The target is an antitoxin Xre/MbcA/ParS-like toxin-binding domain-containing protein from Cytophagales.

Target sequence: MKTNQQLAPQLTGLRAKRPVQIKPNGLDARLNQLAQQLGVTLKELAPLLQLSESTLHRLRRQNALSGPTAERVELLQQAIQHGLRVYAGNEQALRDWLRYPLGELDGRTPLQTLTTIAGFTQVNDVLGRIEHGIFY

Starting nanobody binder, numbered sequentially along the chain like the target: QVQLVETGGGLVQPGGSLRLSCTASGFPFSLFRMTWYRQAPGKQRELVAVISPTGSSTNYTDSVRGRFTISRDNTKNMVYLQMNSLKPEDTAVYYCNVYDGDSWGQGTQVTVSS

In silico complex, binder last:
């Protein structure tokens, strides 16, 4: 599909005020939003959810998440919300930060770190320190 | 390469005020916490103040709270430290840095003579 027709229906209703999400199904819309906020493709989103690409494709078609995958989606959403608070809603600043190597992460980027369960905690801890100005 | 240039230090009497400035370059300044540190002769460098990337959150070591104010201007890549009610114990070389950064400028000397 090369036309903008599938992108337009909800946006035309609210373009005068603010963007509205396109909802082909609930899960697909959530995953596309996560990918957009992180600045990744759906292919790249799969390892952040600890899934193969084929498993992610199947779950999208089924419009359903397993318990563990739903938990990872929620953790990733929480990390994004946390980062957006730190950067006052500036999604591009968050994407730039996610790609910058940090000494606090042993030279890894926040995006690289988010590929593991322990990494979610590490990234949120960094964001918490940034958000609250805590000395250690 | 990260570069940090501190200015605004000088000799001041107790109770006086100074405003320090820091120009930063070589990294995406607006994405990072910025800090002021100080080092008195014979002592280790210590954290004085920290400011969040947007400037919305600040914190201070107890000995300067209520007297010092950190601020930043992300359009100019600058960090400031307004120092009021200065005491002889504030005498030190003052440095700015990215929080937990390894690159240092020359610092700016603040001397509070009793």

All structures and binding outcomes here are computed predictions rather than measurements.

What does Ser30→Tyr do in the binder's CDR1 loop? It is predicted to make the nanobody bind more tightly. Serine only grazes the target's Tyr87, whereas tyrosine rests against the target's Ala93 and forms a hydrogen bond with Asp96. The binder's neighbouring Leu31 also gains side-chain contact with Tyr87. A long aromatic side chain with a polar tip seems well suited to a helix that offers both a small nonpolar residue and an acid. This design becomes the reference.

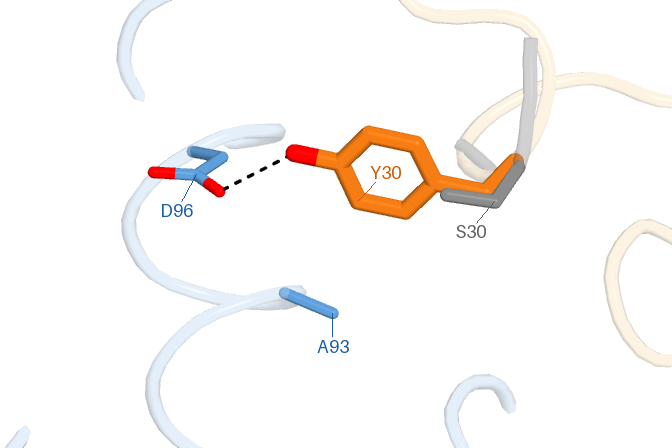
Ser30→Tyr is shown beside the target's Ala93 and Asp96, with the old side chain in gray, the new one in orange and target residues in blue. Dashes in these pictures mark polar contacts in a single prediction; the discussion ignores those that don't recur across predictions.

What happens with Thr54→Val in CDR2 of the binder? Predicted binding is essentially unchanged. Threonine lies against the target's Tyr87, and valine keeps that contact while also reaching Ala88. The two side chains have nearly the same branched shape, so the result suggests that threonine's hydroxyl is dispensable here. The reference keeps Thr54.

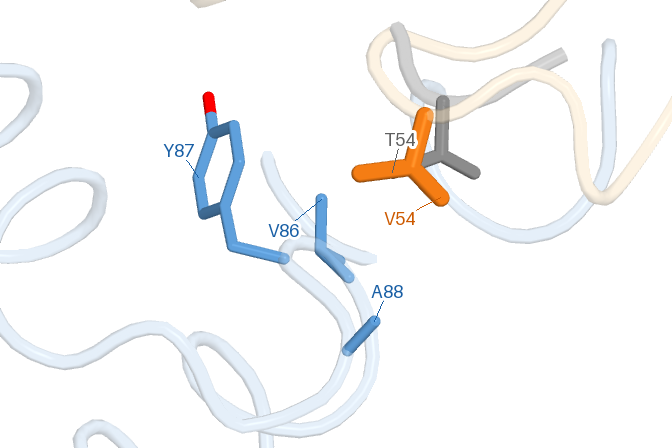
Thr54→Val is shown with the target's Val86, Tyr87 and Ala88.

How does the binder respond to Pro28→Val in CDR1? This mutation is expected to hurt badly. Both residues contact the target's Tyr100, and the binder even gains contacts, from Leu31 to Tyr100 and from Thr54 to the target's Ala88. These changes do not explain the loss. One possibility is that proline's ring holds the loop in a shape that valine cannot maintain.

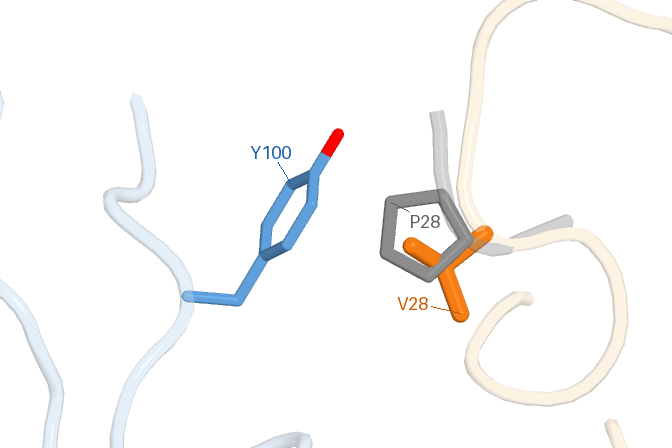
Pro28→Val is shown next to the target's Tyr100.

What follows from Thr54→Asp in the binder? The variant is predicted to bind more weakly than the reference. Aspartate gives up threonine's contact with the target's Tyr87 and only brushes Ala88. Elsewhere, the binder's Arg33 gains hydrogen bonds to the target backbone at Ile130 and Glu131, along with contact with Gly133, but these do not make up the difference. A carboxylate is probably a poor substitute for a methyl-bearing branch beside an aromatic ring.

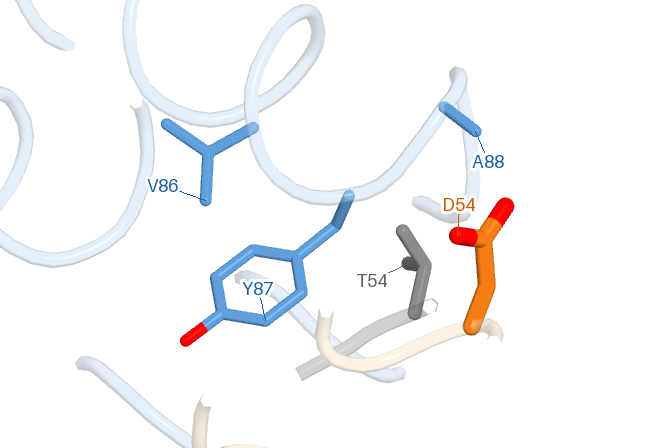
Thr54→Asp appears alongside the target's Val86, Tyr87 and Ala88.

What is the effect of Leu31→Met in the binder's CDR1? Predicted binding is sharply reduced. Leucine nestles among the target's Tyr87, Ala93, Asp96 and Trp97, and its backbone forms a hydrogen bond with Tyr87. Methionine retains that bond and the contacts with Asp96 and Trp97, but trades side-chain contact with Tyr87 and Ala93 for Tyr100.

The change also spreads along the binder: Phe32 loses the target's Leu102, Arg33 loses a hydrogen bond to the backbone of the target's Arg129, and Ser57 and Asn59 gain hydrogen bonds to the backbone of the target's Gly133. Since both leucine and methionine are hydrophobic, leucine's compact, branched shape is likely to matter.

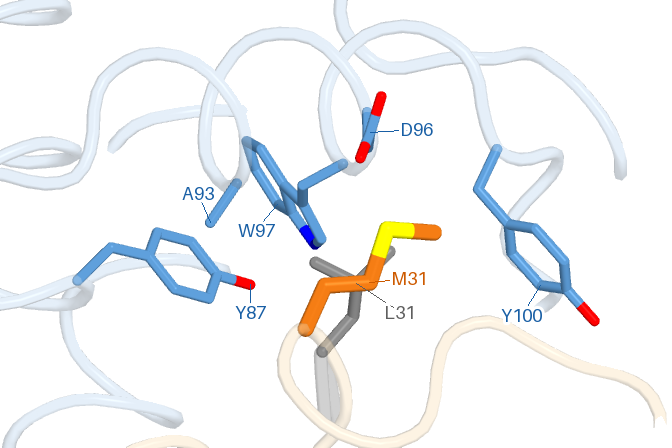
Leu31→Met is shown among the target's Tyr87, Ala93, Asp96, Trp97 and Tyr100.

What does Tyr30→Phe do to the binder? It is expected to hurt. Phenylalanine still rests against the target's Ala93, but it has no hydroxyl with which to hydrogen-bond to Asp96. Because that group is the only difference between the two side chains, this step gives good grounds for inferring that the bond is part of tyrosine's advantage. The reference retains Tyr30.

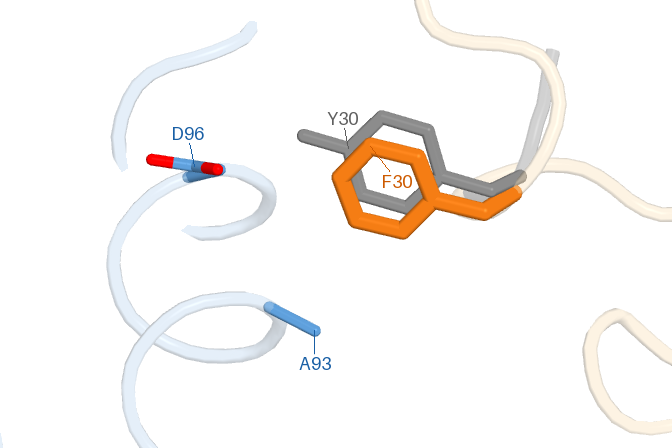
Tyr30→Phe is drawn with the target's Ala93 and Asp96.

How does Ser52→Asn, in the binder's CDR2, compare with the reference? Predicted binding is improved. Serine makes only glancing contact with the target's Ile130, and asparagine makes similarly light contact with Ile130 and Ile134. The clearer change is nearby, where the binder's Asn59 now lies against Ile134. The benefit may therefore be indirect, with asparagine helping this part of the binder settle against the target's C-terminal tail. The design carrying Tyr30 and Asn52 becomes the reference.

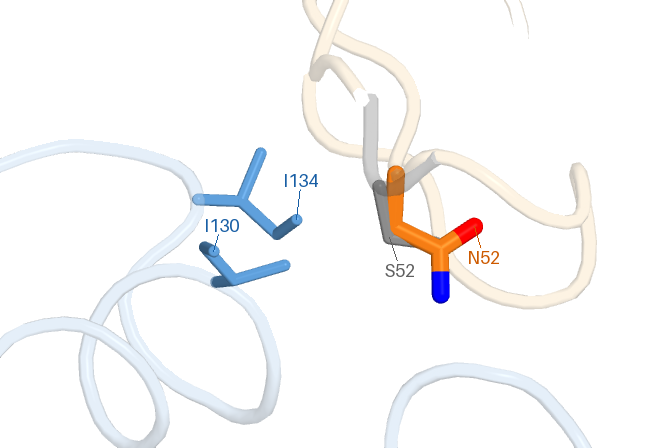
Ser52→Asn is shown near the target's Ile130 and Ile134.

What comes of Leu31→Arg in the binder? The mutation is expected to hurt severely. The complex can no longer be modelled with confidence, so there are no reliable new contacts to set against leucine's with the target's Tyr87, Ala93, Asp96 and Trp97. Although Asp96 might seem to invite a positive charge, the other three residues form a largely nonpolar setting, which probably cannot accommodate a long, charged side chain.

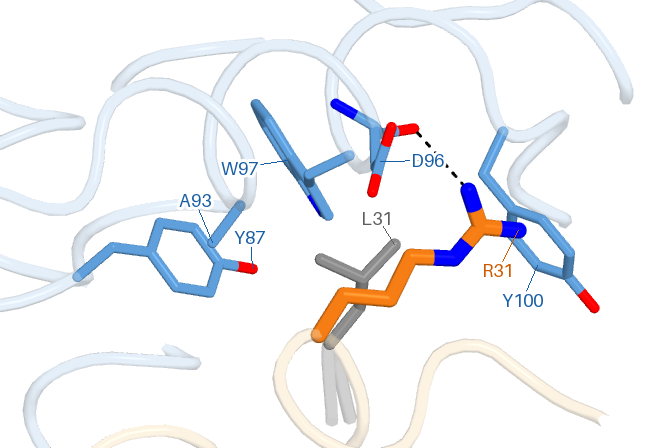
Leu31→Arg is drawn with the target's Tyr87, Ala93, Asp96, Trp97 and Tyr100.

How does the binder fare with Pro53→Ser in CDR2? It is predicted to bind much more weakly. Proline sits against both Tyr87 and Ile130 of the target, while serine only skims them, and the binder's Val50 loses its contact with the target's Ile134. Serine is smaller, more polar and more flexible, so the mutation plausibly removes both a nonpolar contact surface and a restraint on the loop.

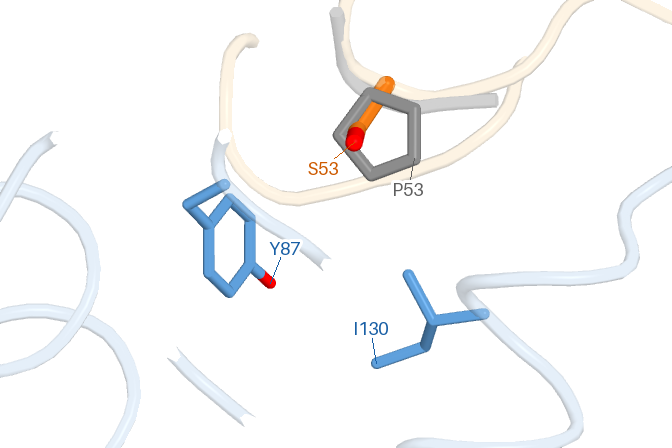
Pro53→Ser is shown with the target's Tyr87 and Ile130.

What about Tyr99→His in the binder's CDR3? Predicted binding stays about the same. Tyrosine is only at the fringe of the target's Phe135 and Tyr136, and histidine is just as loosely associated with Ile134. Neither ring is closely engaged, which probably explains why the exchange matters so little. Tyr99 stays in the reference.

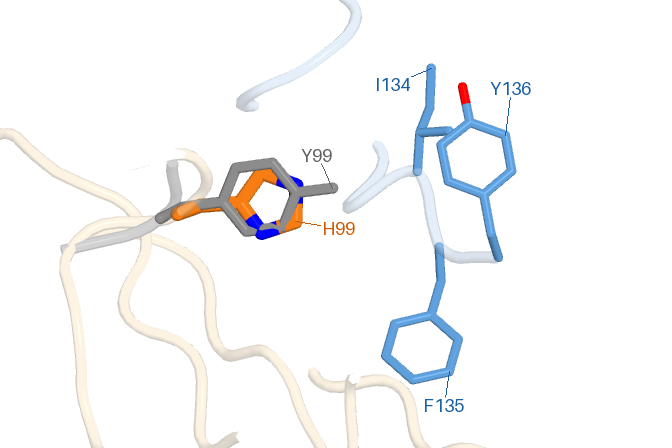
Tyr99→His appears near the target's Ile134, Phe135 and Tyr136.

What does the binder's CDR1 mutation Arg33→Phe bring? It causes a large drop in predicted binding. In the reference, arginine lies along the target's Ile130 and donates a hydrogen bond to the backbone of Gly133. Phenylalanine contacts both residues but cannot make the bond. The target's Ile134 also changes binder partners, leaving Val50 and Asn59 for Leu47 and Tyr99. Arginine's pairing of a nonpolar stem with a hydrogen-bonding tip may help hold the target's tail in position.

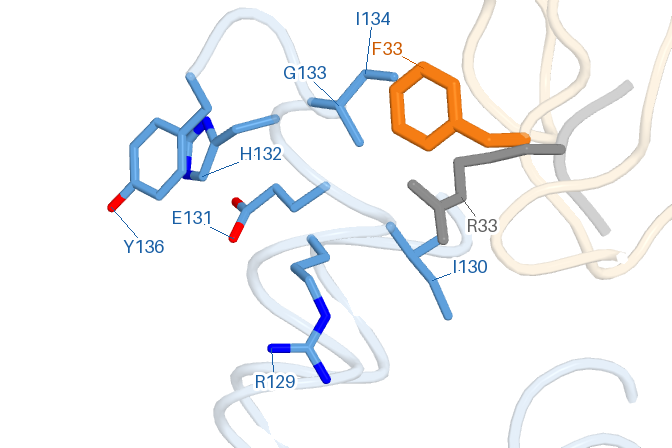
Arg33→Phe is shown beside the target's Arg129 through Ile134 and Tyr136.

What is the result of Phe27→Trp in CDR1 of the binder? Predicted binding is reduced. Phenylalanine has only marginal contact with the target's Tyr100, and the larger tryptophan does no more. The contacts give no clear reason for the decline, though the extra bulk may disturb how the loop folds against the rest of the nanobody.

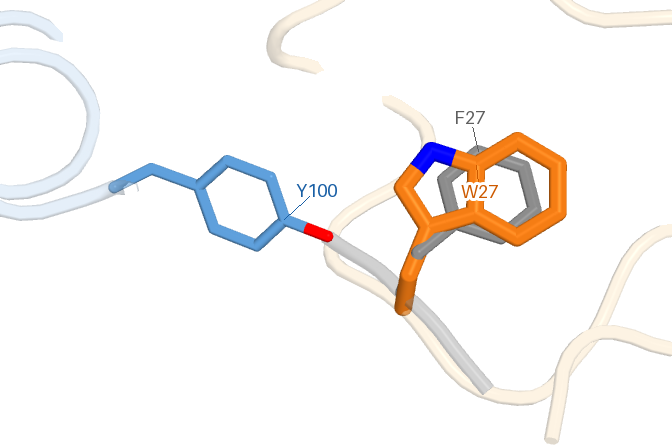
Phe27→Trp is drawn near the target's Tyr100.

How does Tyr30→His affect the binder? This variant is predicted to bind more weakly. Tyrosine contacts the target's Ala93 and Asp96 and hydrogen-bonds to the latter, whereas histidine only grazes those two and Tyr87. The binder's Arg33 gains a salt bridge to the target's Glu104, and its Val50 gains contact with the target's Gly133, without offsetting the loss. Histidine can donate a hydrogen bond, but it is probably too short to stand in for tyrosine here.

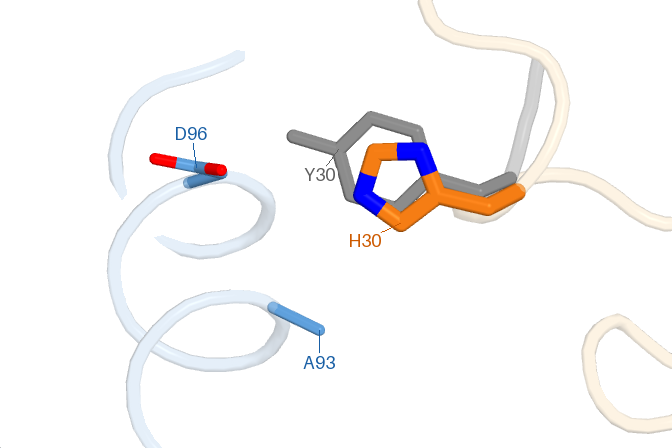
Tyr30→His is shown with the target's Ala93 and Asp96.

What happens when the binder carries Asn52→Arg? The mutation is expected to hurt. In place of asparagine's light contacts with the target's Ile130 and Ile134, arginine lies against Glu131 and forms a hydrogen bond with its backbone. However, the binder shifts on the target, and its Val50 and Asn59 both lose Ile134. The new bond seems to come at the expense of a better overall fit against the tail.

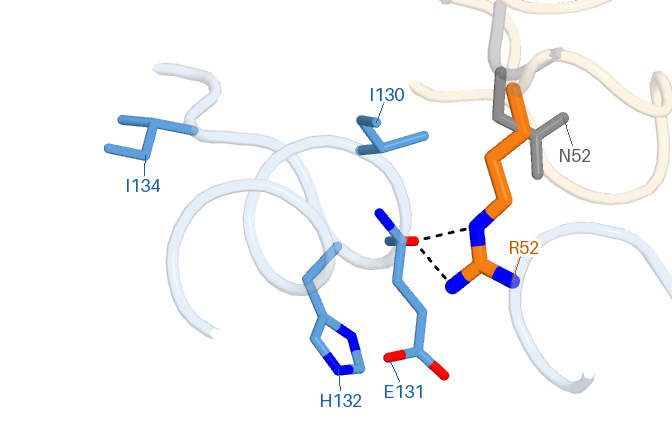
Asn52→Arg is shown with the target's Ile130, Glu131, His132 and Ile134.

What does Thr54→Ser change for the binder? Predicted binding falls steeply. Serine loses threonine's contact with the target's Tyr87 and only just reaches Ala88, while the binder's Arg33 loses contact with the target's Ile130. Serine keeps the hydroxyl and lacks the methyl group, whereas valine, which is tolerated, keeps the methyl and replaces the hydroxyl. Together with the aspartate result, this points to the nonpolar branch as the useful feature.

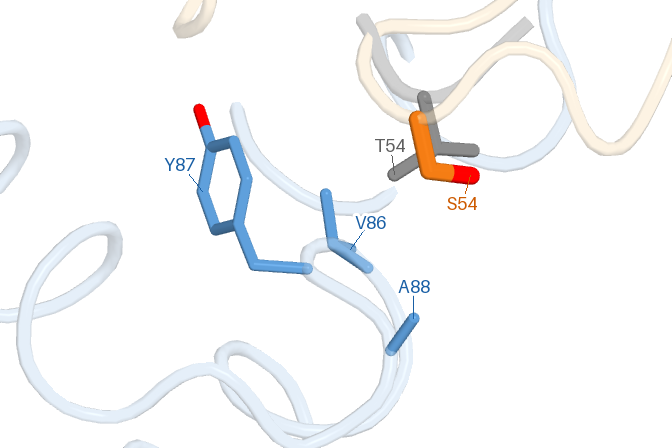
Thr54→Ser is drawn with the target's Val86, Tyr87 and Ala88.

How does Leu31→Lys play out in the binder? The variant is predicted to bind far more weakly. No dependable arrangement of the complex emerges, so lysine's contacts cannot be described. Like methionine and arginine, lysine is longer than leucine and lacks its compact nonpolar fork. It would also bring a charge to the spot beside the target's Tyr87, Ala93 and Trp97, which probably adds to the mismatch.

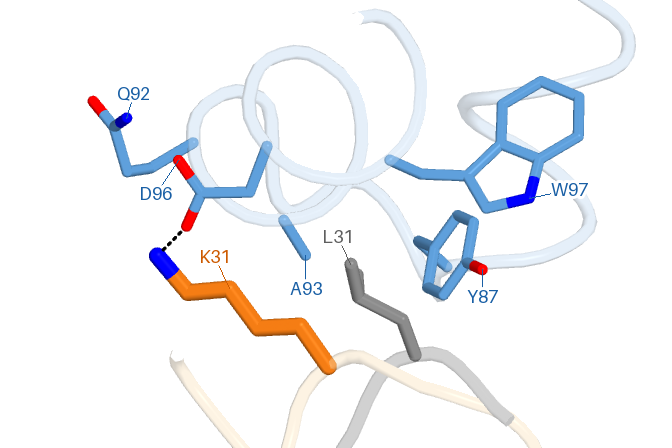
Leu31→Lys is shown with the target's Tyr87, Gln92, Ala93, Asp96 and Trp97.

What follows from Pro53→Glu in the binder? It is expected to hurt greatly. The modelled placement of the binder becomes too uncertain for new contacts to be read. Proline's partners, the target's Tyr87 and Ile130, both offer nonpolar surfaces, and a flexible, charged glutamate is probably ill suited to them. The target's nearby Arg129 does not appear to compensate.

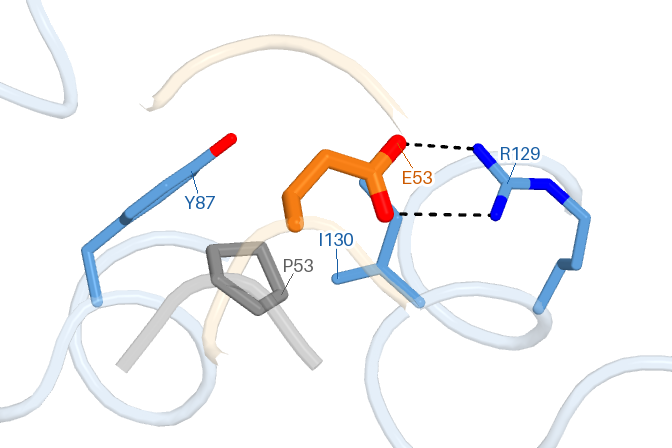
Pro53→Glu appears with the target's Tyr87, Arg129 and Ile130.

How does the binder respond to Pro53→Gly? Predicted binding is greatly reduced, and the binder's position on the target again cannot be established with confidence. Glycine has no side chain to offer the target's Tyr87 and Ile130, and it frees the backbone that proline restrains. Serine, glutamate and glycine all give up both proline's nonpolar ring and its rigidity, so these steps cannot separate the two contributions.

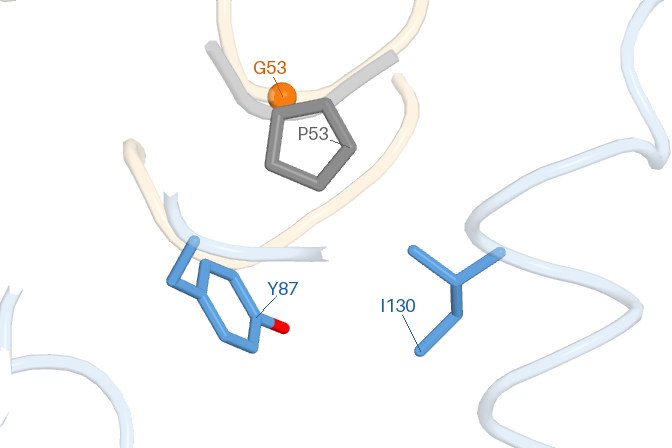
Pro53→Gly is drawn with the target's Tyr87 and Ile130.

The best design overall carries Ser30→Tyr and Ser52→Asn. It is predicted to bind much more tightly than the starting nanobody, and its interface is modelled with confidence.

Final sequence: QVQLVETGGGLVQPGGSLRLSCTASGFPFYLFRMTWYRQAPGKQRELVAVINPTGSSTNYTDSVRGRFTISRDNTKNMVYLQMNSLKPEDTAVYYCNVYDGDSWGQGTQVTVSS

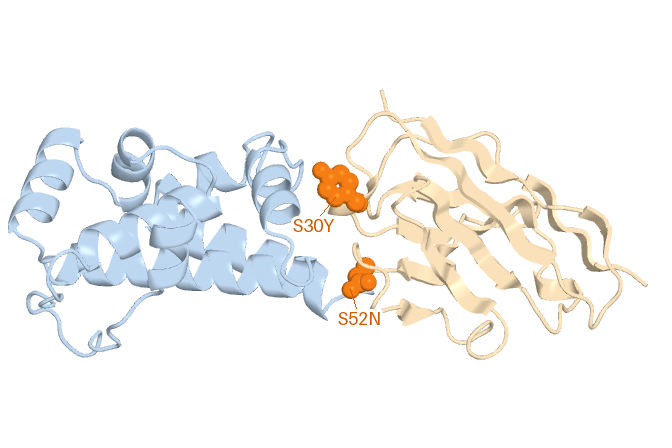
The whole final complex is shown with the target in pale blue, the binder in pale orange and the side chains that differ from the start as orange spheres.

Against the target's helical surface of Tyr87, Ala93, Asp96 and Trp97, the predictions favor a binder with a compact, branched leucine at 31 and a tyrosine at 30 whose hydroxyl reaches Asp96. They favor proline at binder position 28, which joins Phe32 against the target's Tyr100, and at 53, where it spans the target's Tyr87 and Ile130. Binder position 54 does best with a small, branched side chain, either threonine or valine, against Tyr87.

Toward the target's tail, the predictions favor arginine at binder position 33, hydrogen-bonded to the backbone of Gly133, and asparagine at 52. The binder's Leu47, Val50 and Asn59, none of them varied here, together cover the target's Ile134 and Phe135, while binder position 99 accepts either tyrosine or histidine.

The predictions disfavor the charged substitutions tried at binder positions 31, 52, 53 and 54, as well as methionine at 31, serine at 54, tryptophan at 27, loss of either proline, and loss of the hydrogen-bonding tip at 30 or 33. Above all, they favor preserving the close fit of the nonpolar side chains, since new hydrogen bonds or a salt bridge elsewhere do not make up for disturbing it in these designs.